Substitutions in a minibinder against integration host factor subunit beta

The target was integration host factor subunit beta: MTKSEMAEKLAEKINVRKQQAEDIINIFSGSIIEALAKGDKVEIRGFGSFRVRDRAEKQGRNPKTGEKVHVPAKKVPFFKTGKDFRESVDGSETESSSDNS

The starting minibinder was: QEELEKAAAKFLLSIVESAKEEPDESMLKALKKIIKKSPKLKKALKKAFKAIFEYNDNPSEGLIKIYKVLNQ

Here is the predicted structure of the unmutated complex.
């Protein structure tokens, strides 16, 4: 998925123009990259992590539509969010801690 | 570094997608922990959401709740 395709999806989700969504993405990603370039640590472990993974060639599926997607072998950054990111945060806690807050 | 830009965009999109449904307490709780540990991520998200609200004058409740967390 290209940056432009992600901008199009973002625009749809937040009801803005694609060009506005591109600006929003550039603002966010630029700030992250700047922090990383300075040697700062931008830890997103609880939410996910920025990683580069070798992706074997495969017939993947869009998890939303189930459509087949041919994916050639290449290095791909991935970022785990949502449920995985929640589990990373509470991995050592039980549901019944001493306080419900 | 281009791949990092794509990953950052994907992260932002994932946050917004999570906010589209009813507010998820687990997601907001995890977000609070992440931004507390990473002030630079918090600042980046605040800038992004500020721009979202400048362009969208009728944001969803989920987006509003995320922004409130970012402003704490």
């Amino acid at each position: 998925m290209t940056k432009s395709e992600m901008a199009e999806k973002l625009a749809e989700k937040i009801n803005v123009r694609k060009q506005q969504a591109e600006d929003i993405i550039n603002i966010f990603s630029g700030s992250i990259i700047e922090a990383l370039a300075k040697g700062d640590k931008v830890e997103i472990r609880g939410f996910g992590s920025f990683r580069v993974r070798d992706r074997a060639e495969k017939q993947g599926r869009n998890p939303k539509t189930g459509e087949k997607v041919h994916v050639p072998a290449k290095k791909v950054p991935f970022f785990k969010t949502g449920k995985d990111f929640r589990e990373s945060v509470d991995g050592s806690e039980t549901e019944s801690s001493s306080d419900n807050s | 570094q281009e791949e990092l830009e794509k990953a950052a965009a994907k992260f932002l999109l994932s946050i917004v997608e999570s906010a589209k449904e009813e507010p998820d307490e687990s997601m907001l709780k995890a977000l609070k922990k992440i931004i507390k540990k990473s002030p630079k991520l918090k600042k980046a998200l605040k800038k992004a959401f500020k721009a979202i609200f400048e362009y969208n004058d009728n944001p969803s409740e989920g987006l509003i709740k995320i922004y409130k967390v970012l402003n704490q």

All structures and binding outcomes here were estimated by computation, and none was measured.

The first trial changed binder alanine 44 to proline, alanine 51 to glutamate and tyrosine 55 to phenylalanine, and predicted affinity fell. No reliable pose emerged. Ala44 had rested against target Phe28 and Ile32, Ala51 had grazed target Ile24 and Ile27, and Tyr55 had hydrogen bonded to target Asp23. Proline straining helix 3, charge beside nonpolar residues or the missing hydroxyl could each have contributed.

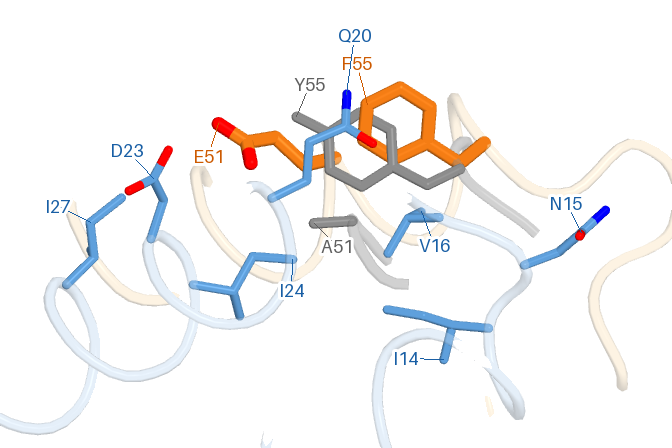
Binder tyrosine 55 to phenylalanine and alanine 51 to glutamate near target Asp23, Ile24 and Ile27, with old side chains gray, new ones orange and target residues blue. Throughout, dashed lines are the polar contacts of just the one model drawn; the text follows the consensus of the predictions, so the two can differ.

With lysine 6 to phenylalanine and alanine 7 to lysine, the binder was expected to bind about as tightly. On helix 1, Phe6 kept the contact with target Met6 and added Met1 and Thr2, while Lys7 gave up alanine's contact with target Phe50. Gain and loss may have cancelled, and the starting design remained the current lead.

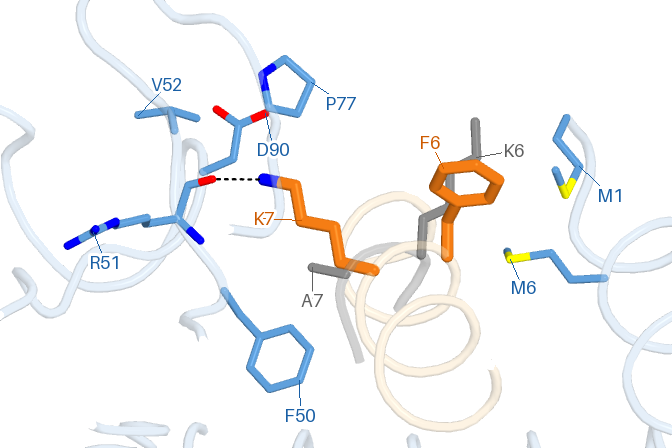
Binder lysine 6 to phenylalanine and alanine 7 to lysine, with target Met1, Met6 and Phe50.

Incorporating lysine 20 to alanine, leucine 41 to methionine and isoleucine 52 to leucine left predicted affinity about level. Ala20 removed a like-charge encounter with target Lys13. Met41 reached beyond target Phe28 and Ile44 to Val42 and Phe50, and Leu52 kept target Ile14 and Ile24. Both helix 3 sites seemed to accept similar hydrophobic residues, but nothing was carried forward.

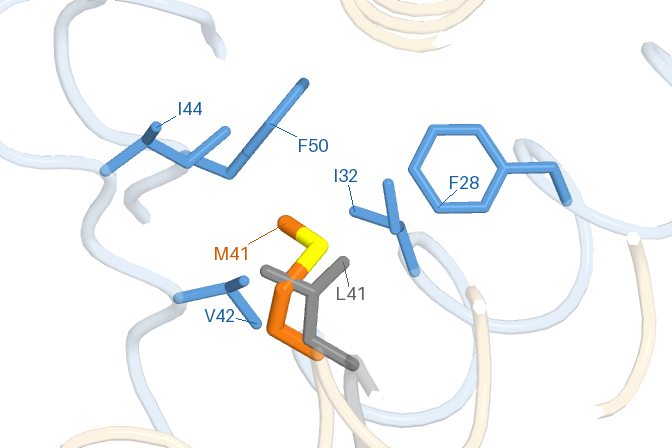
Binder leucine 41 to methionine among target Phe28, Val42, Ile44 and Phe50.

The modelled verdict on glutamate 17 to asparagine and leucine 41 to valine was neutral, so the current lead stayed. Asn17 only brushed target Lys13, which glutamate had leaned on. The shorter Val41 lost target Phe28 but touched Val42 and Ile44, again suggesting latitude in size there.

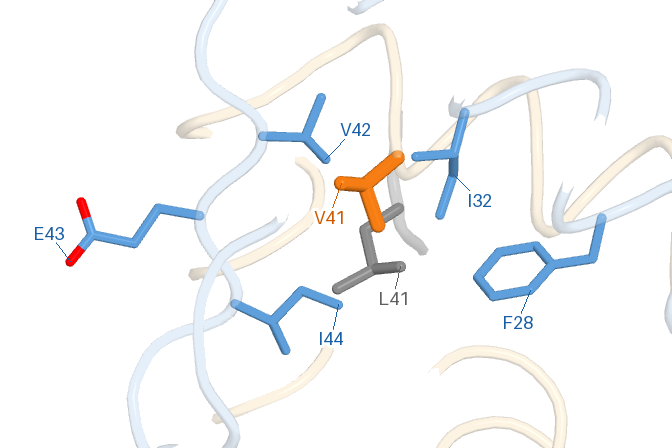
Binder leucine 41 to valine beside target Phe28, Val42 and Ile44.

In the lysine 6 to glutamate and leucine 63 to isoleucine variant, the predicted hold on the target was essentially unchanged. Glu6 still met target Met6, and Ile63, on helix 4, still met target Ile14. Neither substitution was kept.

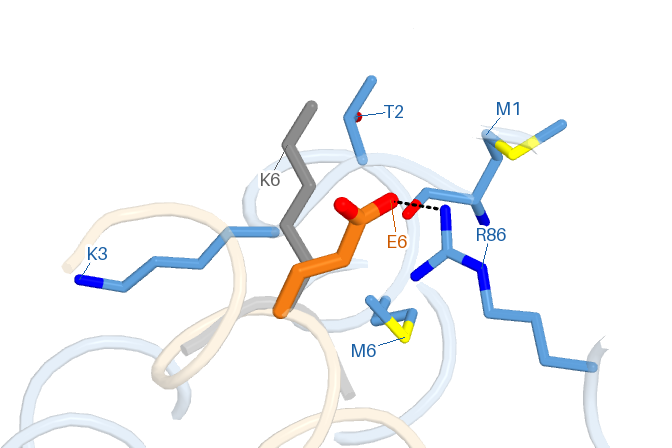
Binder lysine 6 to glutamate near target Lys3 and Met6, with the old binder laid onto the new pose.

The next trial changed leucine 4 to proline, phenylalanine 11 to tyrosine and lysine 47 to arginine, and computed affinity rose. Pro4, early in helix 1 where proline is usually tolerated, kept target Phe50 and exchanged Ile33 for Pro77 and Phe78. Tyr11 retained target Phe28, Ile44 and Phe47. Arg47 traded contact with target Ile27 for a hydrogen bond to Ser31 and a salt bridge with Glu34. Binder Gln1 and Glu2 also gained hydrogen bonds, to target Arg53 and the Phe79 backbone respectively. The credit could not be divided, and all three substitutions entered the current lead.

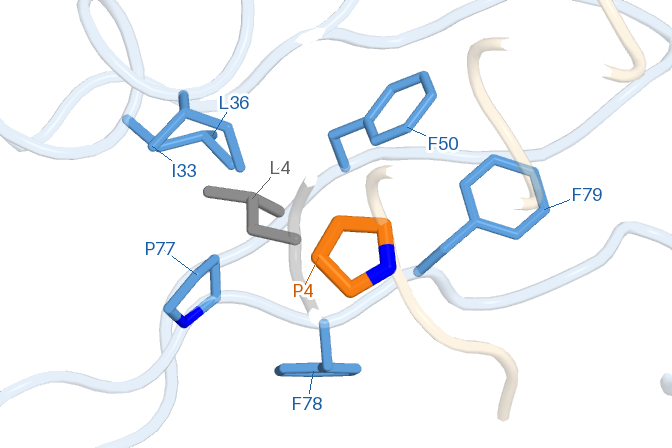
Binder leucine 4 to proline, with target Ile33, Phe50, Pro77 and Phe78.

With lysine 6 to glutamate and lysine 29 to asparagine, binding was predicted to be about as tight, and the current lead stood. Glu6 lost lysine's hydrogen bond to the target Met1 backbone and most of its contact with Met6, suggesting that neither mattered much. Binder position 29, on helix 2, had no consistent partner either way.

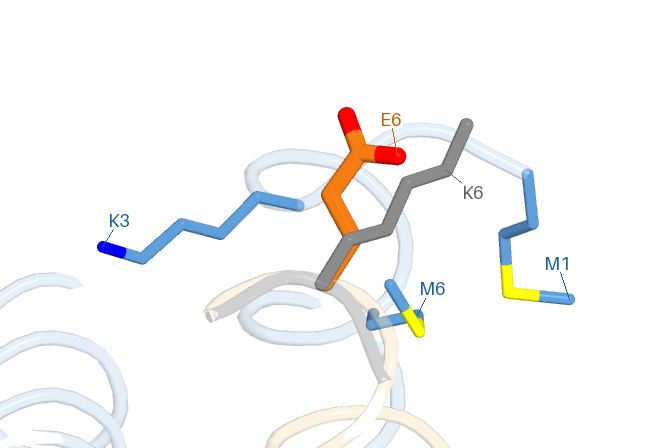
Binder lysine 6 to glutamate beside target Met1, Lys3 and Met6.

Incorporating alanine 7 to isoleucine and isoleucine 52 to aspartate sharply reduced predicted affinity and left no dependable pose. Ala7 had sat against target Phe50 and Phe79, and Ile52 against target Ile14 and Ile24. Since position 7 had earlier accepted lysine, burying aspartate's charge seemed the likelier problem, though the branched isoleucine might also have crowded its neighbours.

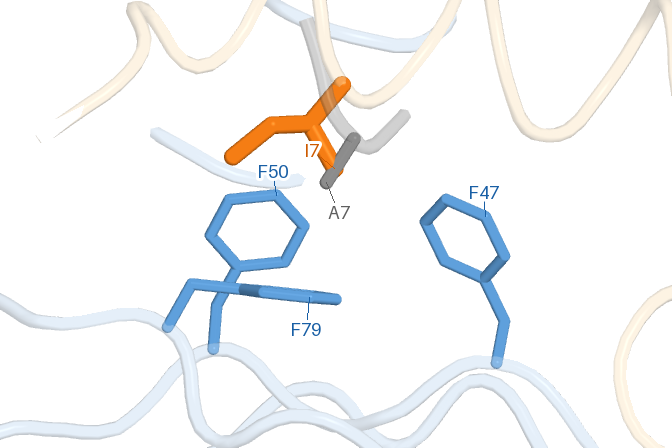
Binder alanine 7 to isoleucine near target Phe47, Phe50 and Phe79.

For glutamate 17 to glutamine and alanine 48 to glutamate, the prediction was a major setback. No convincing complex formed. Glu17 had touched target Lys13, but asparagine had been tolerated in its place. That pointed toward binder position 48, where a long, charged side chain replaced a methyl group lying against target Phe28.

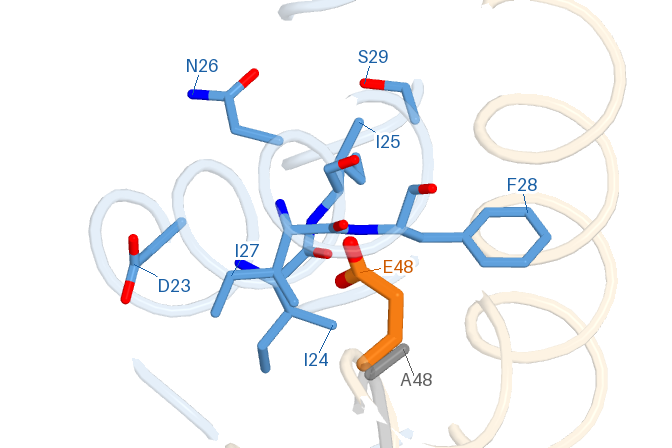
Binder alanine 48 to glutamate near target Ile24, Ile27 and Phe28, with the variant laid onto the earlier pose.

In the variant with tyrosine 11 to glutamate, lysine 40 to asparagine and isoleucine 52 to threonine, the modelled hold was far weaker. Its pose was uncertain. Tyr11 and Ile52 had both covered hydrophobic patches, which polar replacements would probably suit poorly. Lys40 had formed a salt bridge with target Asp40, but the three effects could not be separated.

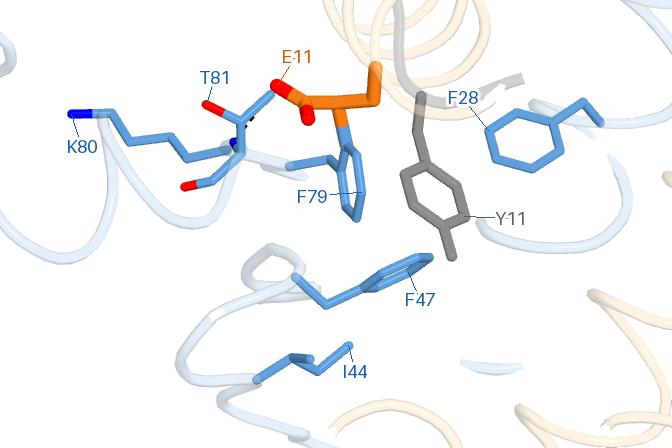
Binder tyrosine 11 to glutamate, with target Phe28, Ile44 and Phe47.

The binder was then modified through proline 4 to aspartate, alanine 9 to glutamate and lysine 10 to arginine, and its predicted affinity fell. Asp4 left target Phe50, Pro77 and Phe78 for Leu36, Arg10 lost target Phe47, and the hydrogen bonds from binder residues 1, 2 and 6 disappeared. Glu9 gained a salt bridge with target Lys3, apparently too little to offset the loosened N-terminus. The current lead was retained.

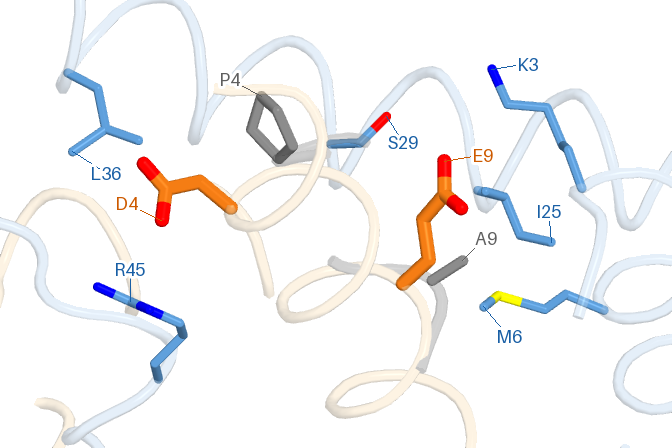
Binder proline 4 to aspartate and alanine 9 to glutamate near target Lys3, Ile25 and Leu36, with the old binder laid onto the new pose.

With tyrosine 11 to aspartate and lysine 42 to arginine, the binder was expected to bind far less tightly. Asp11 kept target Ile44 but lost Phe28 and Phe47, and the pose shifted, pulling binder Pro4 off target Phe50. Binder position 42 made no regular contact before or after, so replacing the aromatic ring with a short acid was the probable cause.

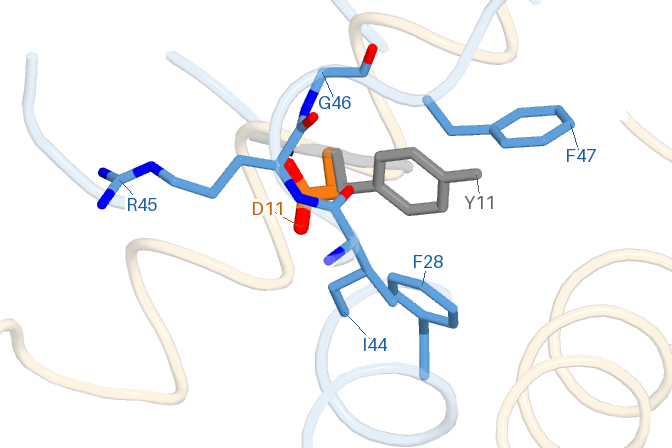
Binder tyrosine 11 to aspartate near target Phe28, Ile44 and Phe47, with the old binder laid onto the new pose.

Incorporating leucine 13 to glutamine and asparagine 56 to tyrosine greatly lowered computed affinity. The binder could not be placed with confidence. Leu13 had lain against target Lys9 and Leu10, and Asn56, in the loop after helix 3, had hydrogen bonded to the target Ile14 backbone. Lost hydrophobic contact or added bulk could have been responsible.

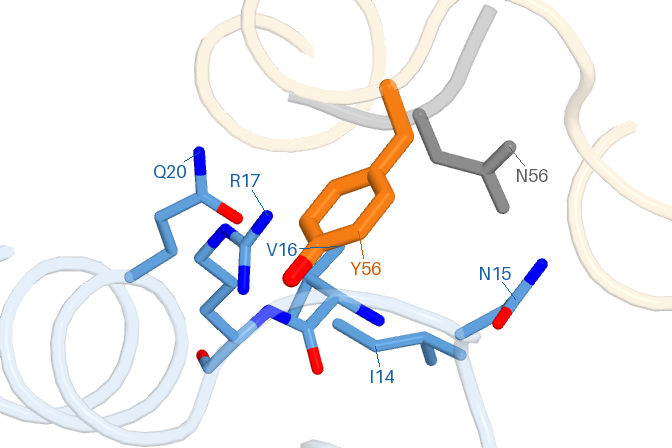
Binder asparagine 56 to tyrosine near target Ile14, Asn15 and Val16, with the variant laid onto the earlier pose.

The modelled result of serine 14 to arginine, lysine 40 to alanine and asparagine 56 to alanine was an improvement. Arg14 reached target Phe47, which serine had not, and arginine's flat, charged tip can suit an aromatic ring. The alanines gave up the salt bridge to target Asp40 and the hydrogen bond to target Ile14, so both were apparently dispensable. No substitution was isolated, and all three joined the current lead.

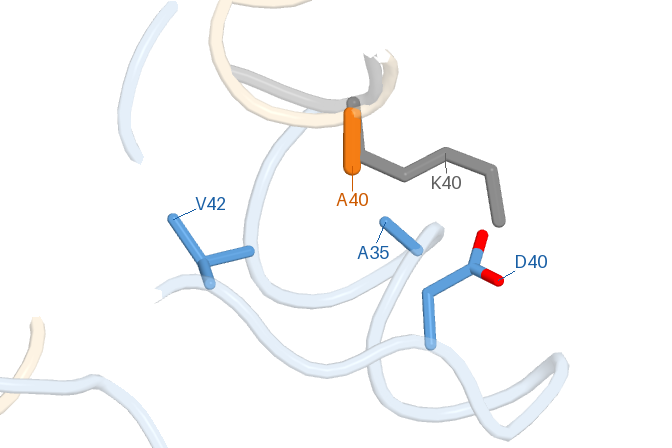
Binder lysine 40 to alanine beside target Ala35, Asp40 and Val42.

In the variant with tyrosine 11 to glycine, valine 16 to glutamate and tyrosine 55 to tryptophan, the predicted hold was much weaker. No trustworthy pose remained. Glycine removed the ring facing target Phe28, Ile44 and Phe47, and tends to destabilize helices. Glutamate brought charge toward target Leu10, while tryptophan enlarged a residue fitted against target Val16, Gln20, Asp23 and Ile24. Any of these might have hurt.

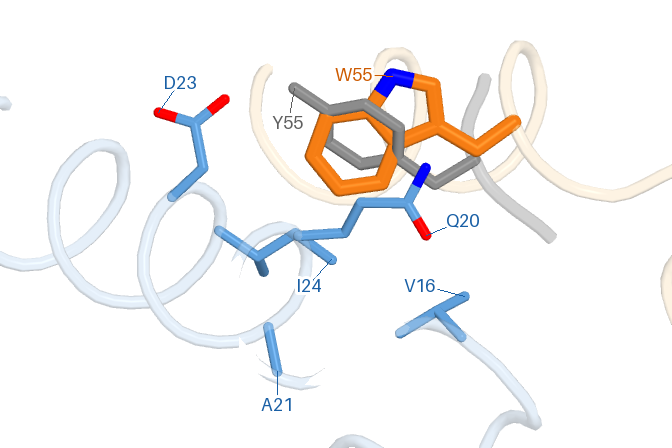
Binder tyrosine 55 to tryptophan near target Val16, Gln20, Asp23 and Ile24, with the variant laid onto the earlier pose.

Another trial changed glutamine 1 to glycine and glutamate 2 to proline, and predicted affinity rose. By then both original residues only skimmed target Phe79. Gly1 made no lasting contact, but Pro2 settled against that ring, plausibly offering a rigid, nonpolar partner. The pair was carried into the current lead.

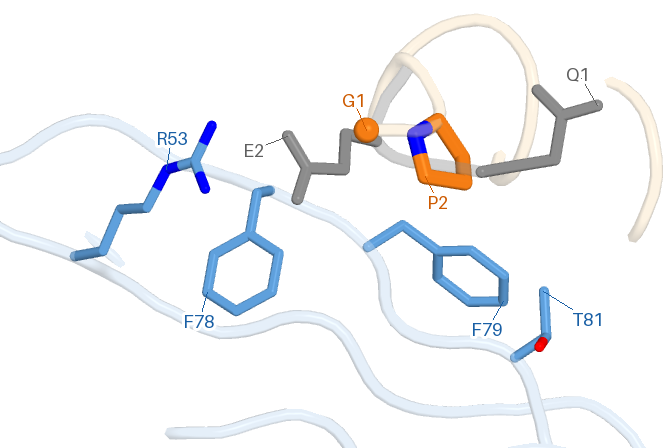
Binder glutamine 1 to glycine and glutamate 2 to proline, with target Phe78 and Phe79.

With glutamate 5 to leucine, leucine 13 to arginine and alanine 48 to glutamate, far weaker binding was expected. There was no credible pose. Glu5 had touched target Ile33, Leu13 had met target Met6, Lys9 and Leu10, and Ala48 had faced target Phe28. Polar residues at binder positions 13 and 48 had both accompanied large losses before, making them the main suspects.

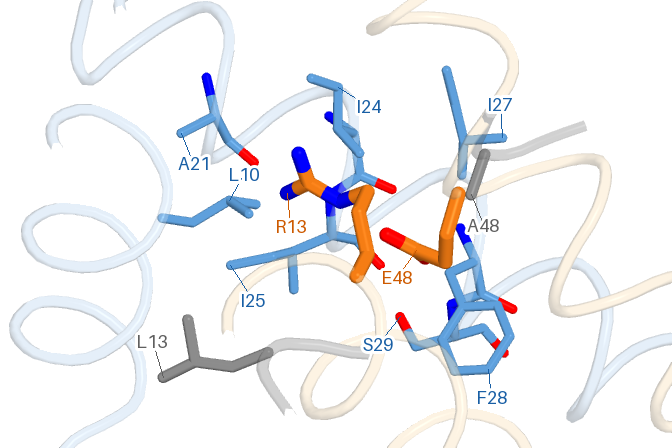
Binder leucine 13 to arginine and alanine 48 to glutamate near target Leu10 and Phe28, with the variant laid onto the earlier pose.

Incorporating serine 38 to glutamate, alanine 51 to leucine and tyrosine 55 to histidine hardly altered predicted affinity. Glu38, in a loop, hydrogen bonded to the backbone of target Glu43 but approached its like charge. Leu51 made fuller contact with target Ile24 and Ile27, while His55 lost Ile24 and moved its hydrogen bond from target Asp23 to Gln20. These trades may have balanced, and none was kept.

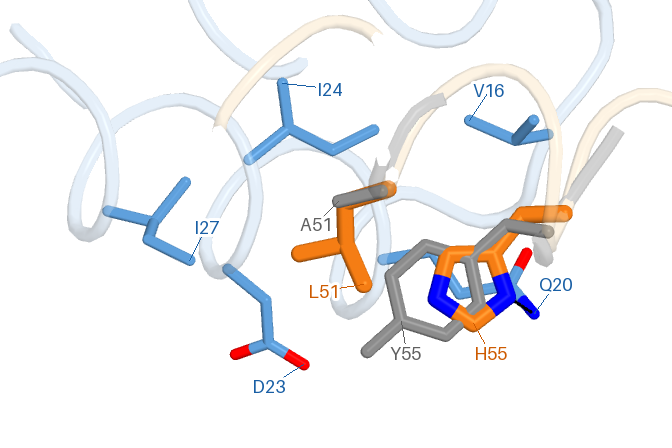
Binder tyrosine 55 to histidine and alanine 51 to leucine, with target Gln20, Asp23, Ile24 and Ile27.

For valine 16 to alanine and alanine 56 to tyrosine, the computed outcome was a setback. Ala16 only grazed target Leu10, which valine had pressed against. Tyr56 gained a hydrogen bond to target Asn15, but binder Tyr55 lost target Val16. The new bond apparently did not repay the lost packing, and the current lead stayed.

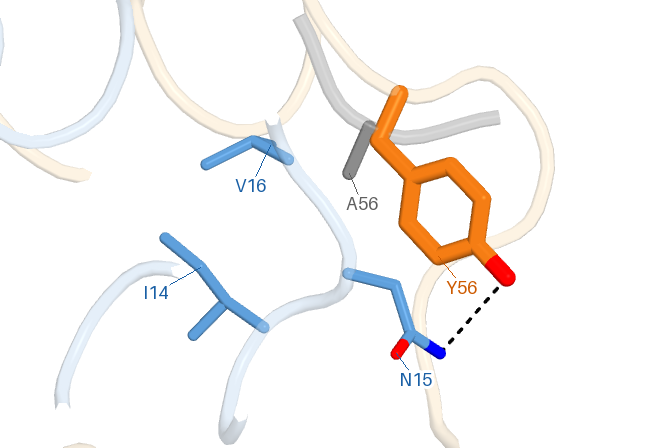
Binder alanine 56 to tyrosine beside target Ile14, Asn15 and Val16.

The best design overall carried Gly1, Pro2, Pro4, Tyr11, Arg14, Ala40, Arg47 and Ala56. It had a confidently modelled interface and was predicted to bind far better than the start.

Its sequence was: GPEPEKAAAKYLLRIVESAKEEPDESMLKALKKIIKKSPALKKALKRAFKAIFEYADNPSEGLIKIYKVLNQ

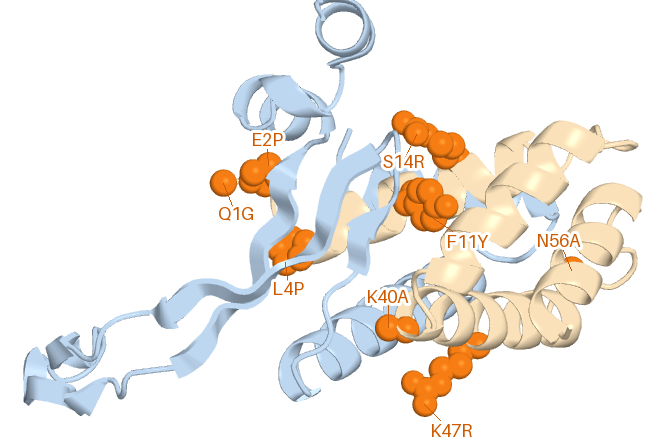
The whole final complex, with the target pale blue, the binder pale orange and side chains that differ from the start as orange spheres.

Overall, the predictions favored a hydrophobic face on binder helices 1 and 3, centred on target Phe28. That meant an aromatic residue at binder position 11, nonpolar residues at 12, 13, 16, 41, 45 and 52, and small alanines at 8, 44 and 48, although several of these were never varied. Around that core, the favored design had prolines at 2 and 4 against target Phe79 and Phe50, Arg14 against target Phe47, and Arg47 reaching target Ser31 and Glu34. Binder position 55 fared best with a ring that hydrogen bonded to target Asp23 or Gln20, while positions 6 and 17 were permissive.

The predictions argued against acids at binder positions 4, 11, 48 and 52, polar residues at 13, tyrosine at 56 and proline within helix 3. Because substitutions always came in groups, those warnings remained inferences.